Nanobody variants against diphthamide biosynthesis protein 3

The target is diphthamide biosynthesis protein 3 from Dikarya: MGAYYDEIEIEDMAWDADKGVYHYPCPCGDRFEISRKQLANYEDLATCPSCSLIIRVVYDPLDFEDEEEEEEESVSSSESDDEPFEDAMEKLTLNGSD

The starting binder is a nanobody, numbered sequentially along its chain: DVQLVESGGGLVQPGGSLRLSCAASGFTDSITDESWFRQAPGKEREFIGAIIVSRGITYYADSEKGRFTISRDNSKNTLYLQMNSLRPEDTAVYYCAAMARNPYYRHEFTDYWGQGTLVTVSS

Co-folded model of the target and the binder:
């Protein structure tokens, strides 16, 4: 069973723009992480990579709705500006290749 | 600032028990959680477990086998580690730590550490 540490308001988490994730300190010495893409997909459980603790992130999913739609829409509609190909539906947009 | 002082370490025989204390002082209302760690000679620091101060919920590292119990006396701002069935491999310096939220920037936290207390398990 996953051990809930607490329910954490997203305003209490620190944003890491380089990785596209929110952080919250874990008592084990590591940090919980959750991405904006995860939040846009209605995923509210942030996990610690070093231990089994999890937190529930309290947030409004509507604040992230445009993030998910914009990625799909920009792939399909950005051909008028810069995107030469509709590739996001396959998944392998480069956001996960790091 | 938060200050942490461990006590209760010492020499104990294998199979024995020992209770460690960690007294917190200063701006203790900012503490969100408190933890126990240990470091044996030549080893990396090892997380033992933690308590969420506001909820009293305890969590133990996956490697912990149920011999240690964490508790807190909120009226004394004191964290405890009850260690039972001690073994020679439990010999280490035991540290308490506290995570405190910055009162002005709610997503910022500071770690505070005690000085450590030595536990030696030896026949």

Every structure and outcome here is a computed prediction, and none has been tested by experiment.

1. The change p.Arg55Asp reverses a charge in the binder's CDR2, where the arginine forms a salt bridge with target Asp6. It appears to impair predicted binding, and the starting design remains the running best. The candidate cannot be placed reliably on the target, but a likely reason is that an attractive pair gives way to two carboxylates that repel each other.

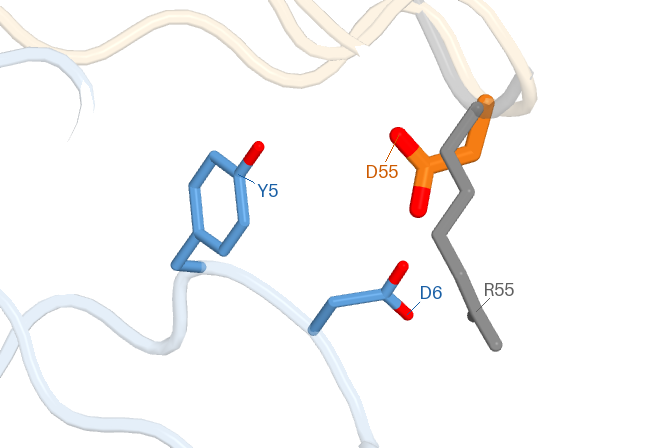
The change p.Arg55Asp beside target Tyr5 and Asp6, with the old side chain in gray, the new one in orange and target residues in blue. These views use one predicted model apiece and draw its polar contacts as dashes; some don't hold up in repeat predictions, and the text doesn't count them.

2. This candidate combines p.Arg106His and p.Phe109Met in CDR3. Arg106 lies against target Glu11 and pairs with Asp12, while Phe109 rests on target Tyr24 and Pro25. Predicted binding is down against the running best. No dependable pose emerges. Histidine is mostly neutral and methionine lacks a flat ring, so either change could be responsible.

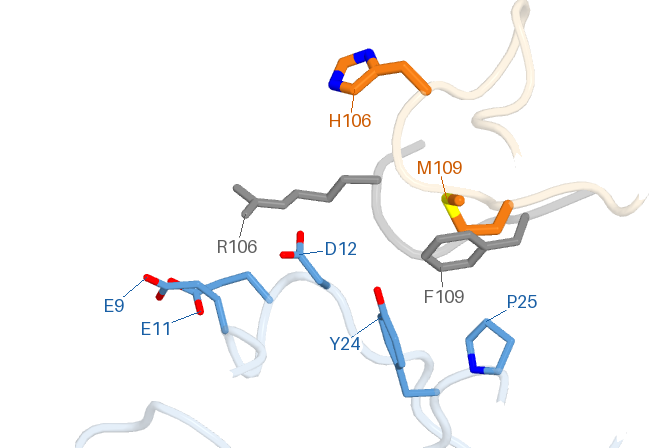
The changes p.Arg106His and p.Phe109Met, with target Glu9, Glu11, Asp12, Tyr24 and Pro25.

3. The change p.Arg101Asn replaces another CDR3 arginine, which touches target Asp12 and forms a salt bridge with it. This seems to diminish predicted affinity. The new contacts are uncertain, though a short, neutral amide presumably lacks both the reach and the charge to engage the aspartate as arginine does.

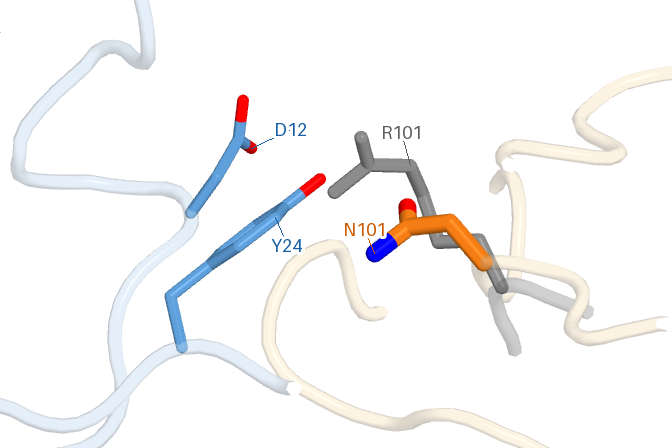
The change p.Arg101Asn, with target Asp12 and Tyr24.

4. With p.Arg106Pro, the binder trades the arginine that meets target Glu11 and Asp12 for a proline. This leaves its modelled hold looser than that of the running best. The complex is too poorly defined to read contacts from. Proline removes the charge and also constrains the loop backbone, and either effect may matter.

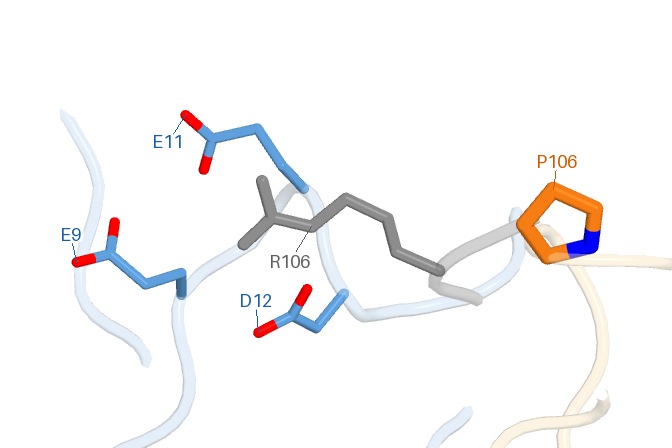
The change p.Arg106Pro, with target Glu9, Glu11 and Asp12.

5. Here p.Tyr59Ser in CDR2 accompanies p.Phe109Leu. Tyr59 touches target Ala3 and Leu53 and hydrogen-bonds to Ser52, and Phe109 covers target Tyr24 and Pro25. With the pair in place, computed binding drops. The candidate has no convincing docked position, possibly because losing both aromatic rings leaves too little surface to bury.

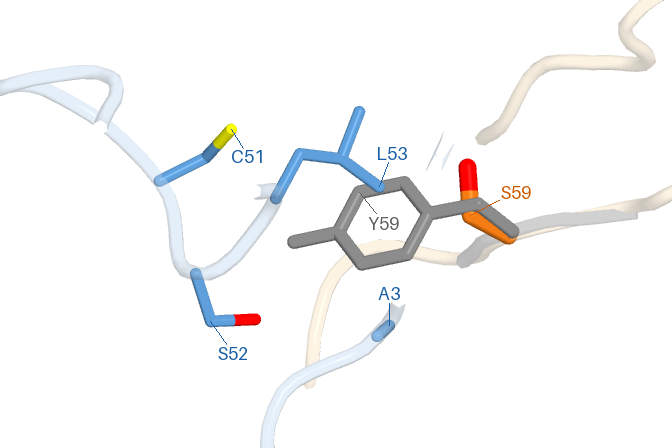
The change p.Tyr59Ser, with target Ala3, Cys51, Ser52 and Leu53.

6. The changes p.Arg106Pro and p.His107Lys alter neighbours in CDR3. Arg106 engages target Glu11 and Asp12, and His107 lies along target Asp12, Met13 and Ala14. Together they appear to weaken predicted binding. The pose is unreliable. Since the proline is unfavorable by itself, this says little about the lysine beyond its failure to make up the loss.

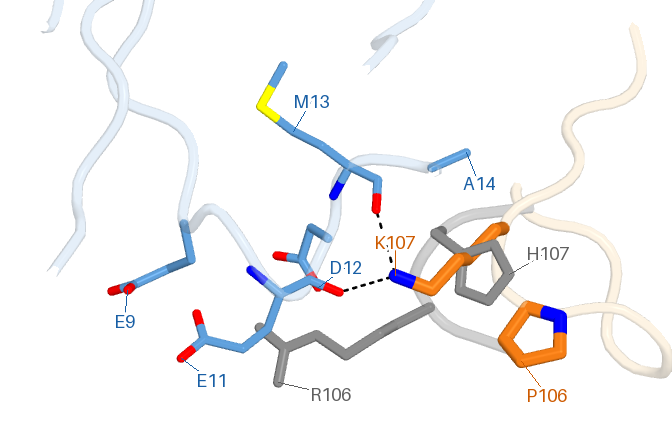
The changes p.Arg106Pro and p.His107Lys, with target Glu9 and Glu11 through Ala14.

7. The change p.Ile52Leu moves the branch point of a CDR2 side chain that sits against target Tyr5. Predicted binding is sharply up, and this candidate becomes the running best. Leu52 touches both Tyr5 and Asp6 of the target and makes a backbone hydrogen bond to Tyr5. Binder Ile51 gains a backbone hydrogen bond to the same tyrosine, binder Ile57 now touches it, and binder Tyr59 settles against target Ser52. Moving the branch away from the main chain probably lets CDR2 fit more closely along this stretch.

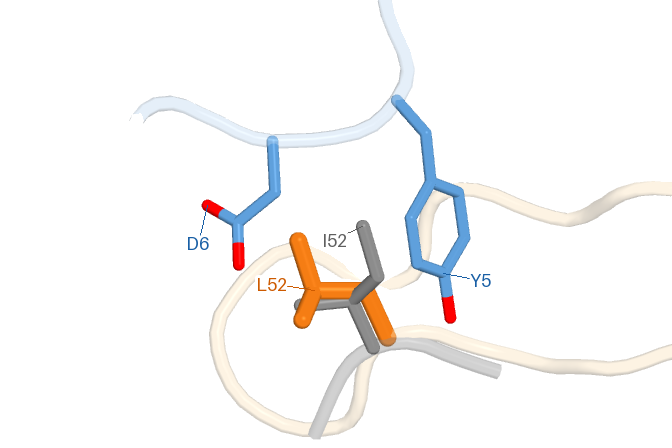
The change p.Ile52Leu, with target Tyr5 and Asp6.

8. This candidate carries p.Met99Ile and p.His107Lys in CDR3. Met99 touches target Pro25, while His107 now hydrogen-bonds to the backbone of target Glu11 and Met13 and lies along Asp12 through Ala14. The pair seems to enhance predicted affinity, and both changes are carried forward. Ile99 reaches target Pro27 as well as Pro25, and Lys107 keeps only the packing against target Asp12 and Met13. The gain could come from a better nonpolar fit to the prolines or from added positive charge near an acidic patch.

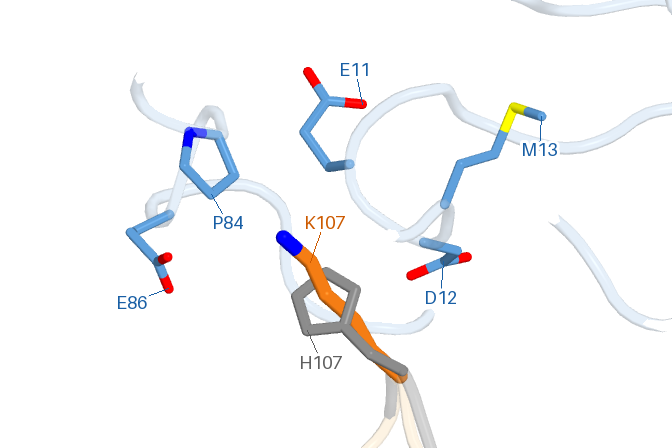
The change p.His107Lys, with target Glu11, Asp12, Met13, Pro84 and Glu86.

9. The changes are p.Asp33Thr in CDR1 and p.Ser54Arg in CDR2. Asp33 hydrogen-bonds to target Tyr5 and touches both it and Pro27, whereas Ser54 has no lasting contact. They leave the modelled hold much looser than that of the running best. Thr33 keeps Pro27 but loses Tyr5, and Arg54 finds no partner. Binder Ile99 lets go of target Pro27 and binder Arg101 loses a hydrogen bond to target Tyr24, although binder Arg106 gains a salt bridge to target Glu9. The lost bond to Tyr5 is a plausible cause, but it is not isolated.

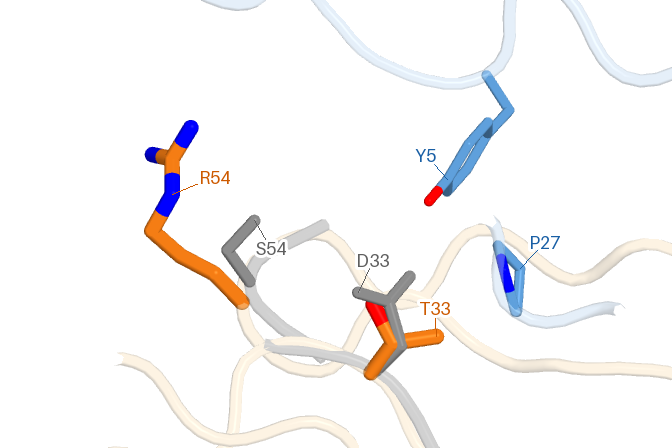
The changes p.Asp33Thr and p.Ser54Arg, with target Tyr5 and Pro27.

10. Here p.Ser54Leu, at a position without a regular target partner, joins p.Phe109Leu, which replaces the ring over target Tyr24 and Pro25. When these are tried, computed binding drops steeply. Leu54 stays unengaged, Leu109 touches the same residues as the ring, and binder Lys107 loses target Met13. Leucine may match the tyrosine and proline less well than an aromatic face does, but the contacts hardly explain so large a fall.

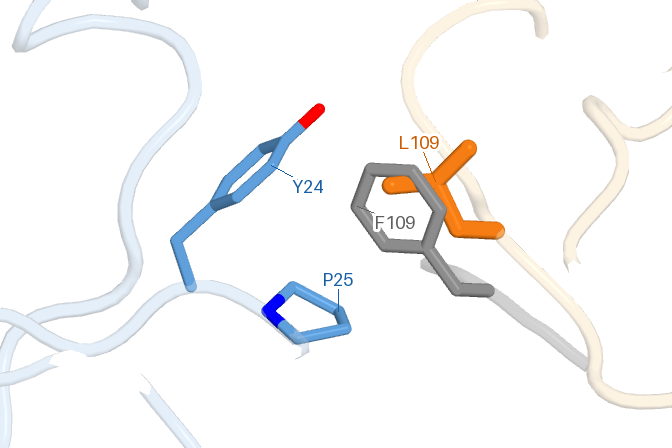
The change p.Phe109Leu, with target Tyr24 and Pro25.

11. This candidate pairs the reversion p.Leu52Ile with p.Ile57Arg in CDR2. Leu52 has its backbone bond to target Tyr5 and lies against Tyr5 and Asp6, while Ile57 only grazes Tyr5. The combination appears to impair predicted binding. Ile52 keeps the packing without the bond, and Arg57 hydrogen-bonds to the backbone of target Tyr4. Other contacts rearrange, with binder Tyr59 losing its packing and backbone bond at target Ser52. The result fits the idea that leucine favors backbone pairing, though the arginine may also contribute.

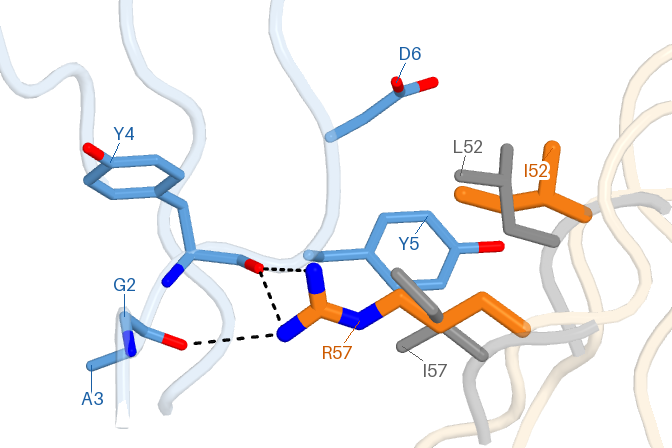
The changes p.Leu52Ile and p.Ile57Arg, with target Gly2 through Asp6.

12. The change p.Arg101Tyr replaces an arginine that, in the running best, hydrogen-bonds to target Tyr24. Predicted binding is down. Tyr101 hydrogen-bonds to target Asp12 instead, the pose shifts, and binder Lys107 loses target Met13. A rigid, neutral ring probably suits this acidic neighbourhood less well than a flexible cation.

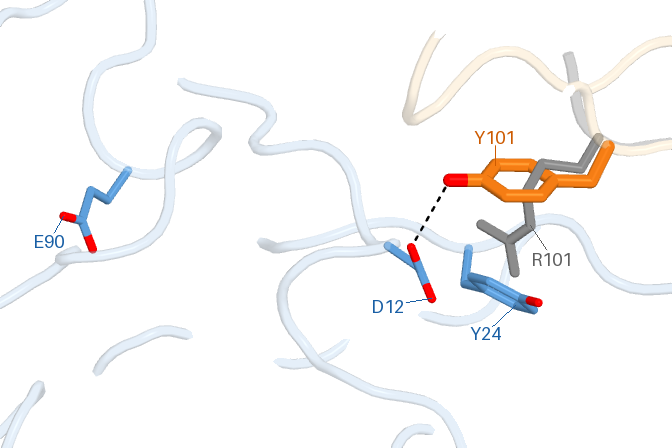
The change p.Arg101Tyr, with target Asp12, Tyr24 and Glu90.

13. The changes p.Ser35Ile in CDR1 and p.Ile99Pro in CDR3 face the same target segment. Ser35 hydrogen-bonds to the backbone of target Pro27, and Ile99 rests on target Pro25 and Pro27. They seem to diminish predicted affinity greatly. No trustworthy pose remains. Isoleucine has no hydroxyl to offer and proline may distort the base of CDR3, so either could be to blame.

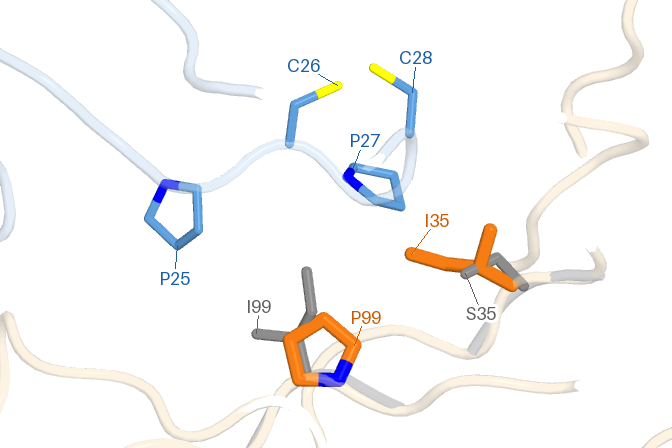
The changes p.Ser35Ile and p.Ile99Pro, with target Pro25 through Cys28.

14. This candidate combines p.Asp29Ser in CDR1 with p.Lys107Asn. Asp29 makes no consistent contact, and Lys107 lies against target Asp12 and Met13. The changes leave the modelled hold tighter, and both pass into the running best. Ser29 remains unengaged and Asn107 keeps the lysine's partners. Binder Arg106 gains a salt bridge to target Glu9, while binder Arg101 loses its bond to target Tyr24. The new bridge may help, as may removing a carboxylate from a binder facing so acidic a target, but neither change can take the credit alone.

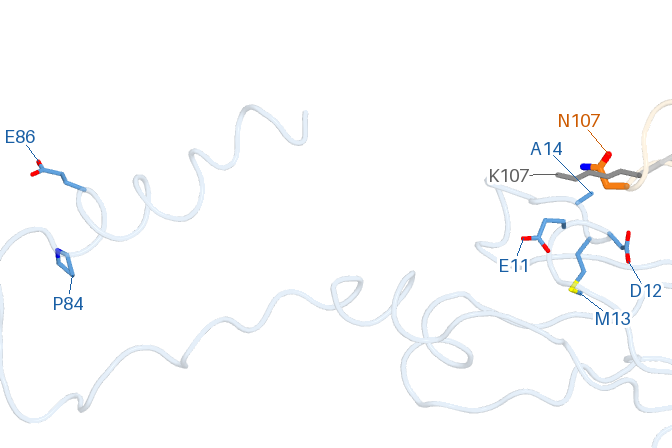
The change p.Lys107Asn, with target Glu11 through Ala14, Pro84 and Glu86.

15. Here p.Tyr59Met accompanies p.Phe109Val. Tyr59 lies across target Cys51, Ser52 and Leu53 and bonds to the Ser52 backbone, while Phe109 covers target Tyr24 and Pro25. With both replaced, computed binding falls a long way. Met59 touches target Tyr5 and Leu53, Val109 keeps only Pro25, and binder Asp62 loses its hydrogen bond to target Ser52. The rings probably span surfaces that these smaller side chains cannot.

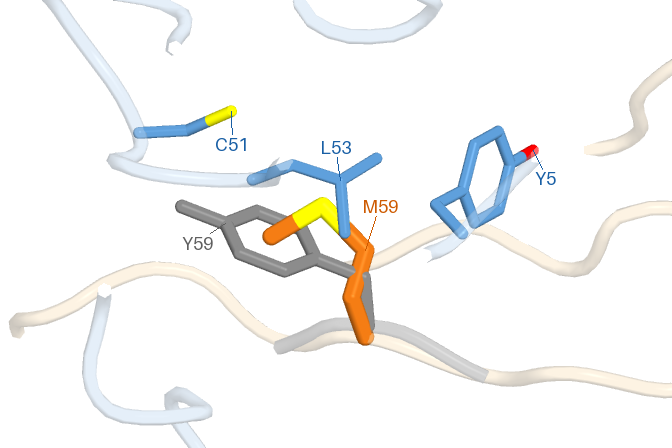
The change p.Tyr59Met, with target Tyr5, Cys51 and Leu53.

16. The changes are p.Arg106His and p.Asn107Ser. Arg106 bridges target Glu9 and Asp12 and leans on Glu11, and Asn107 touches target Asp12 and Met13. The pair appears to impair predicted binding. Ser107 preserves the asparagine's contacts, but His106 merely brushes Asp12, which suggests that the missing salt bridges are the main cost.

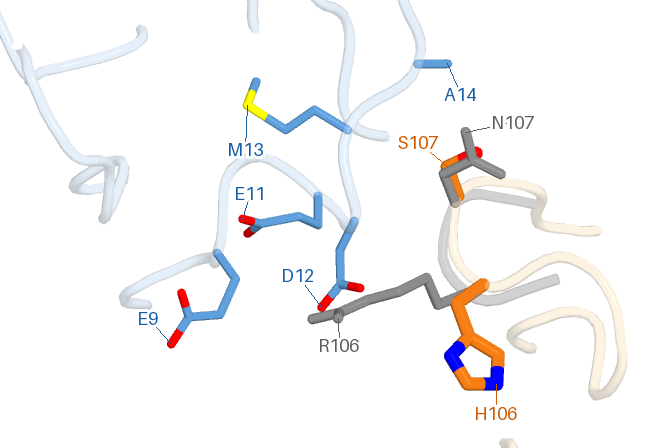
The changes p.Arg106His and p.Asn107Ser, with target Glu9 and Glu11 through Ala14.

17. This candidate carries p.Arg101Tyr and p.Arg106Lys. Both arginines form salt bridges with target Asp12 in the running best, and Arg106 also engages target Glu9 and Glu11. Predicted binding is far down. Tyr101 scarcely reaches Asp12 and Lys106 has no stable partner, while binder Ile99 loses target Pro25 and binder Asn107 loses target Asp12. Charge alone may be insufficient at position 106, where arginine's broad guanidinium can serve neighbouring carboxylates, although the tyrosine is also unfavorable by itself in candidate 12.

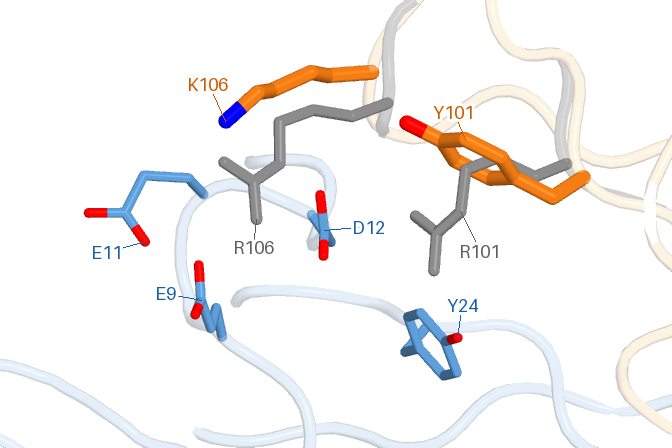
The changes p.Arg101Tyr and p.Arg106Lys, with target Glu9, Glu11, Asp12 and Tyr24.

18. With p.Arg101Thr and p.Arg106Leu, neutral side chains replace the same arginines facing target Glu9, Glu11 and Asp12. This seems to diminish predicted affinity severely. Neither new residue keeps a regular contact, presumably because both are shorter and offer no countercharge to the acidic surface.

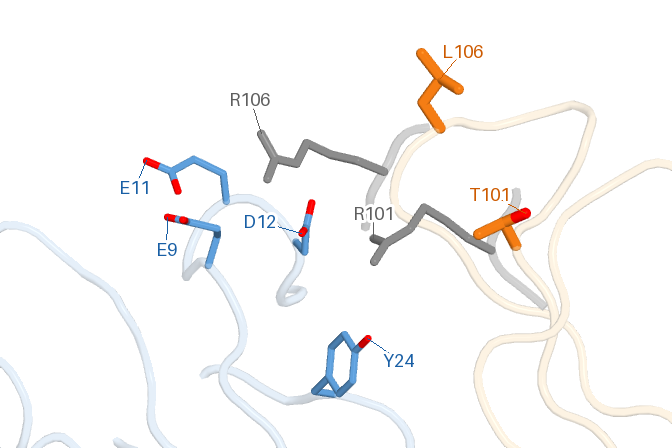
The changes p.Arg101Thr and p.Arg106Leu, with target Glu9, Glu11, Asp12 and Tyr24.

19. The change p.Asp33Leu replaces the aspartate that hydrogen-bonds to target Tyr5 and sits against Tyr5 and Pro27. It leaves the modelled hold far looser than that of the running best. The candidate cannot be positioned with confidence. Leucine is branched much like aspartate but is nonpolar, so the site probably needs a well-placed hydrogen-bond acceptor, consistent with threonine also losing Tyr5.

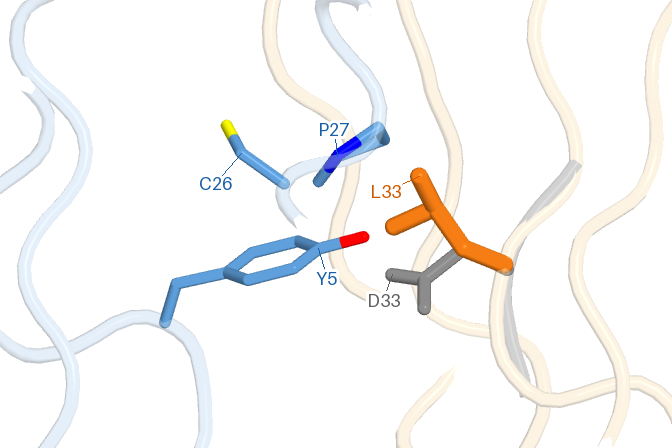
The change p.Asp33Leu, with target Tyr5, Cys26 and Pro27.

The best design overall is candidate 14, which is predicted to bind far better than the start and differs from it by p.Asp29Ser, p.Ile52Leu, p.Met99Ile and p.His107Asn.

Its sequence is: DVQLVESGGGLVQPGGSLRLSCAASGFTSSITDESWFRQAPGKEREFIGAILVSRGITYYADSEKGRFTISRDNSKNTLYLQMNSLRPEDTAVYYCAAIARNPYYRNEFTDYWGQGTLVTVSS

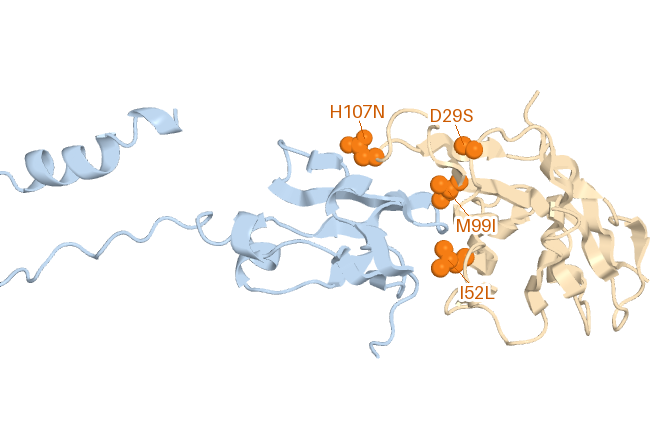
The whole final complex, with the target in pale blue, the binder in pale orange and the side chains that differ from the start as orange spheres.

Around target Tyr5, the predictions favor leucine over isoleucine at binder position 52, where it comes with backbone hydrogen bonding, and aspartate at position 33. Along target Tyr24 through Cys28 they favor a largely nonpolar binder surface built from Phe109, Ile99, Ala50 and the framework residues Phe37 and Phe47, with Ser35 bonding to the target backbone. Binder Tyr59 and Asp62 hold the loop around target Ser52. Of these binder positions, 37, 47, 50 and 62 are never varied, and 35, 59, 99 and 109 change only in pairs, so their requirements are less certain.

At the target's acidic patch of Glu9, Glu11 and Asp12, the predictions favor arginine at both binder positions 101 and 106. Position 107 keeps contact with several polar side chains and is asparagine in the best design. Arginine is also preferred to aspartate at binder position 55, although its salt bridge is absent from the final interface. The predictions argue against removing those arginines, putting proline at 99 or 106, making 33 or 35 nonpolar, and exchanging the aromatic rings at 59 and 109 for smaller side chains.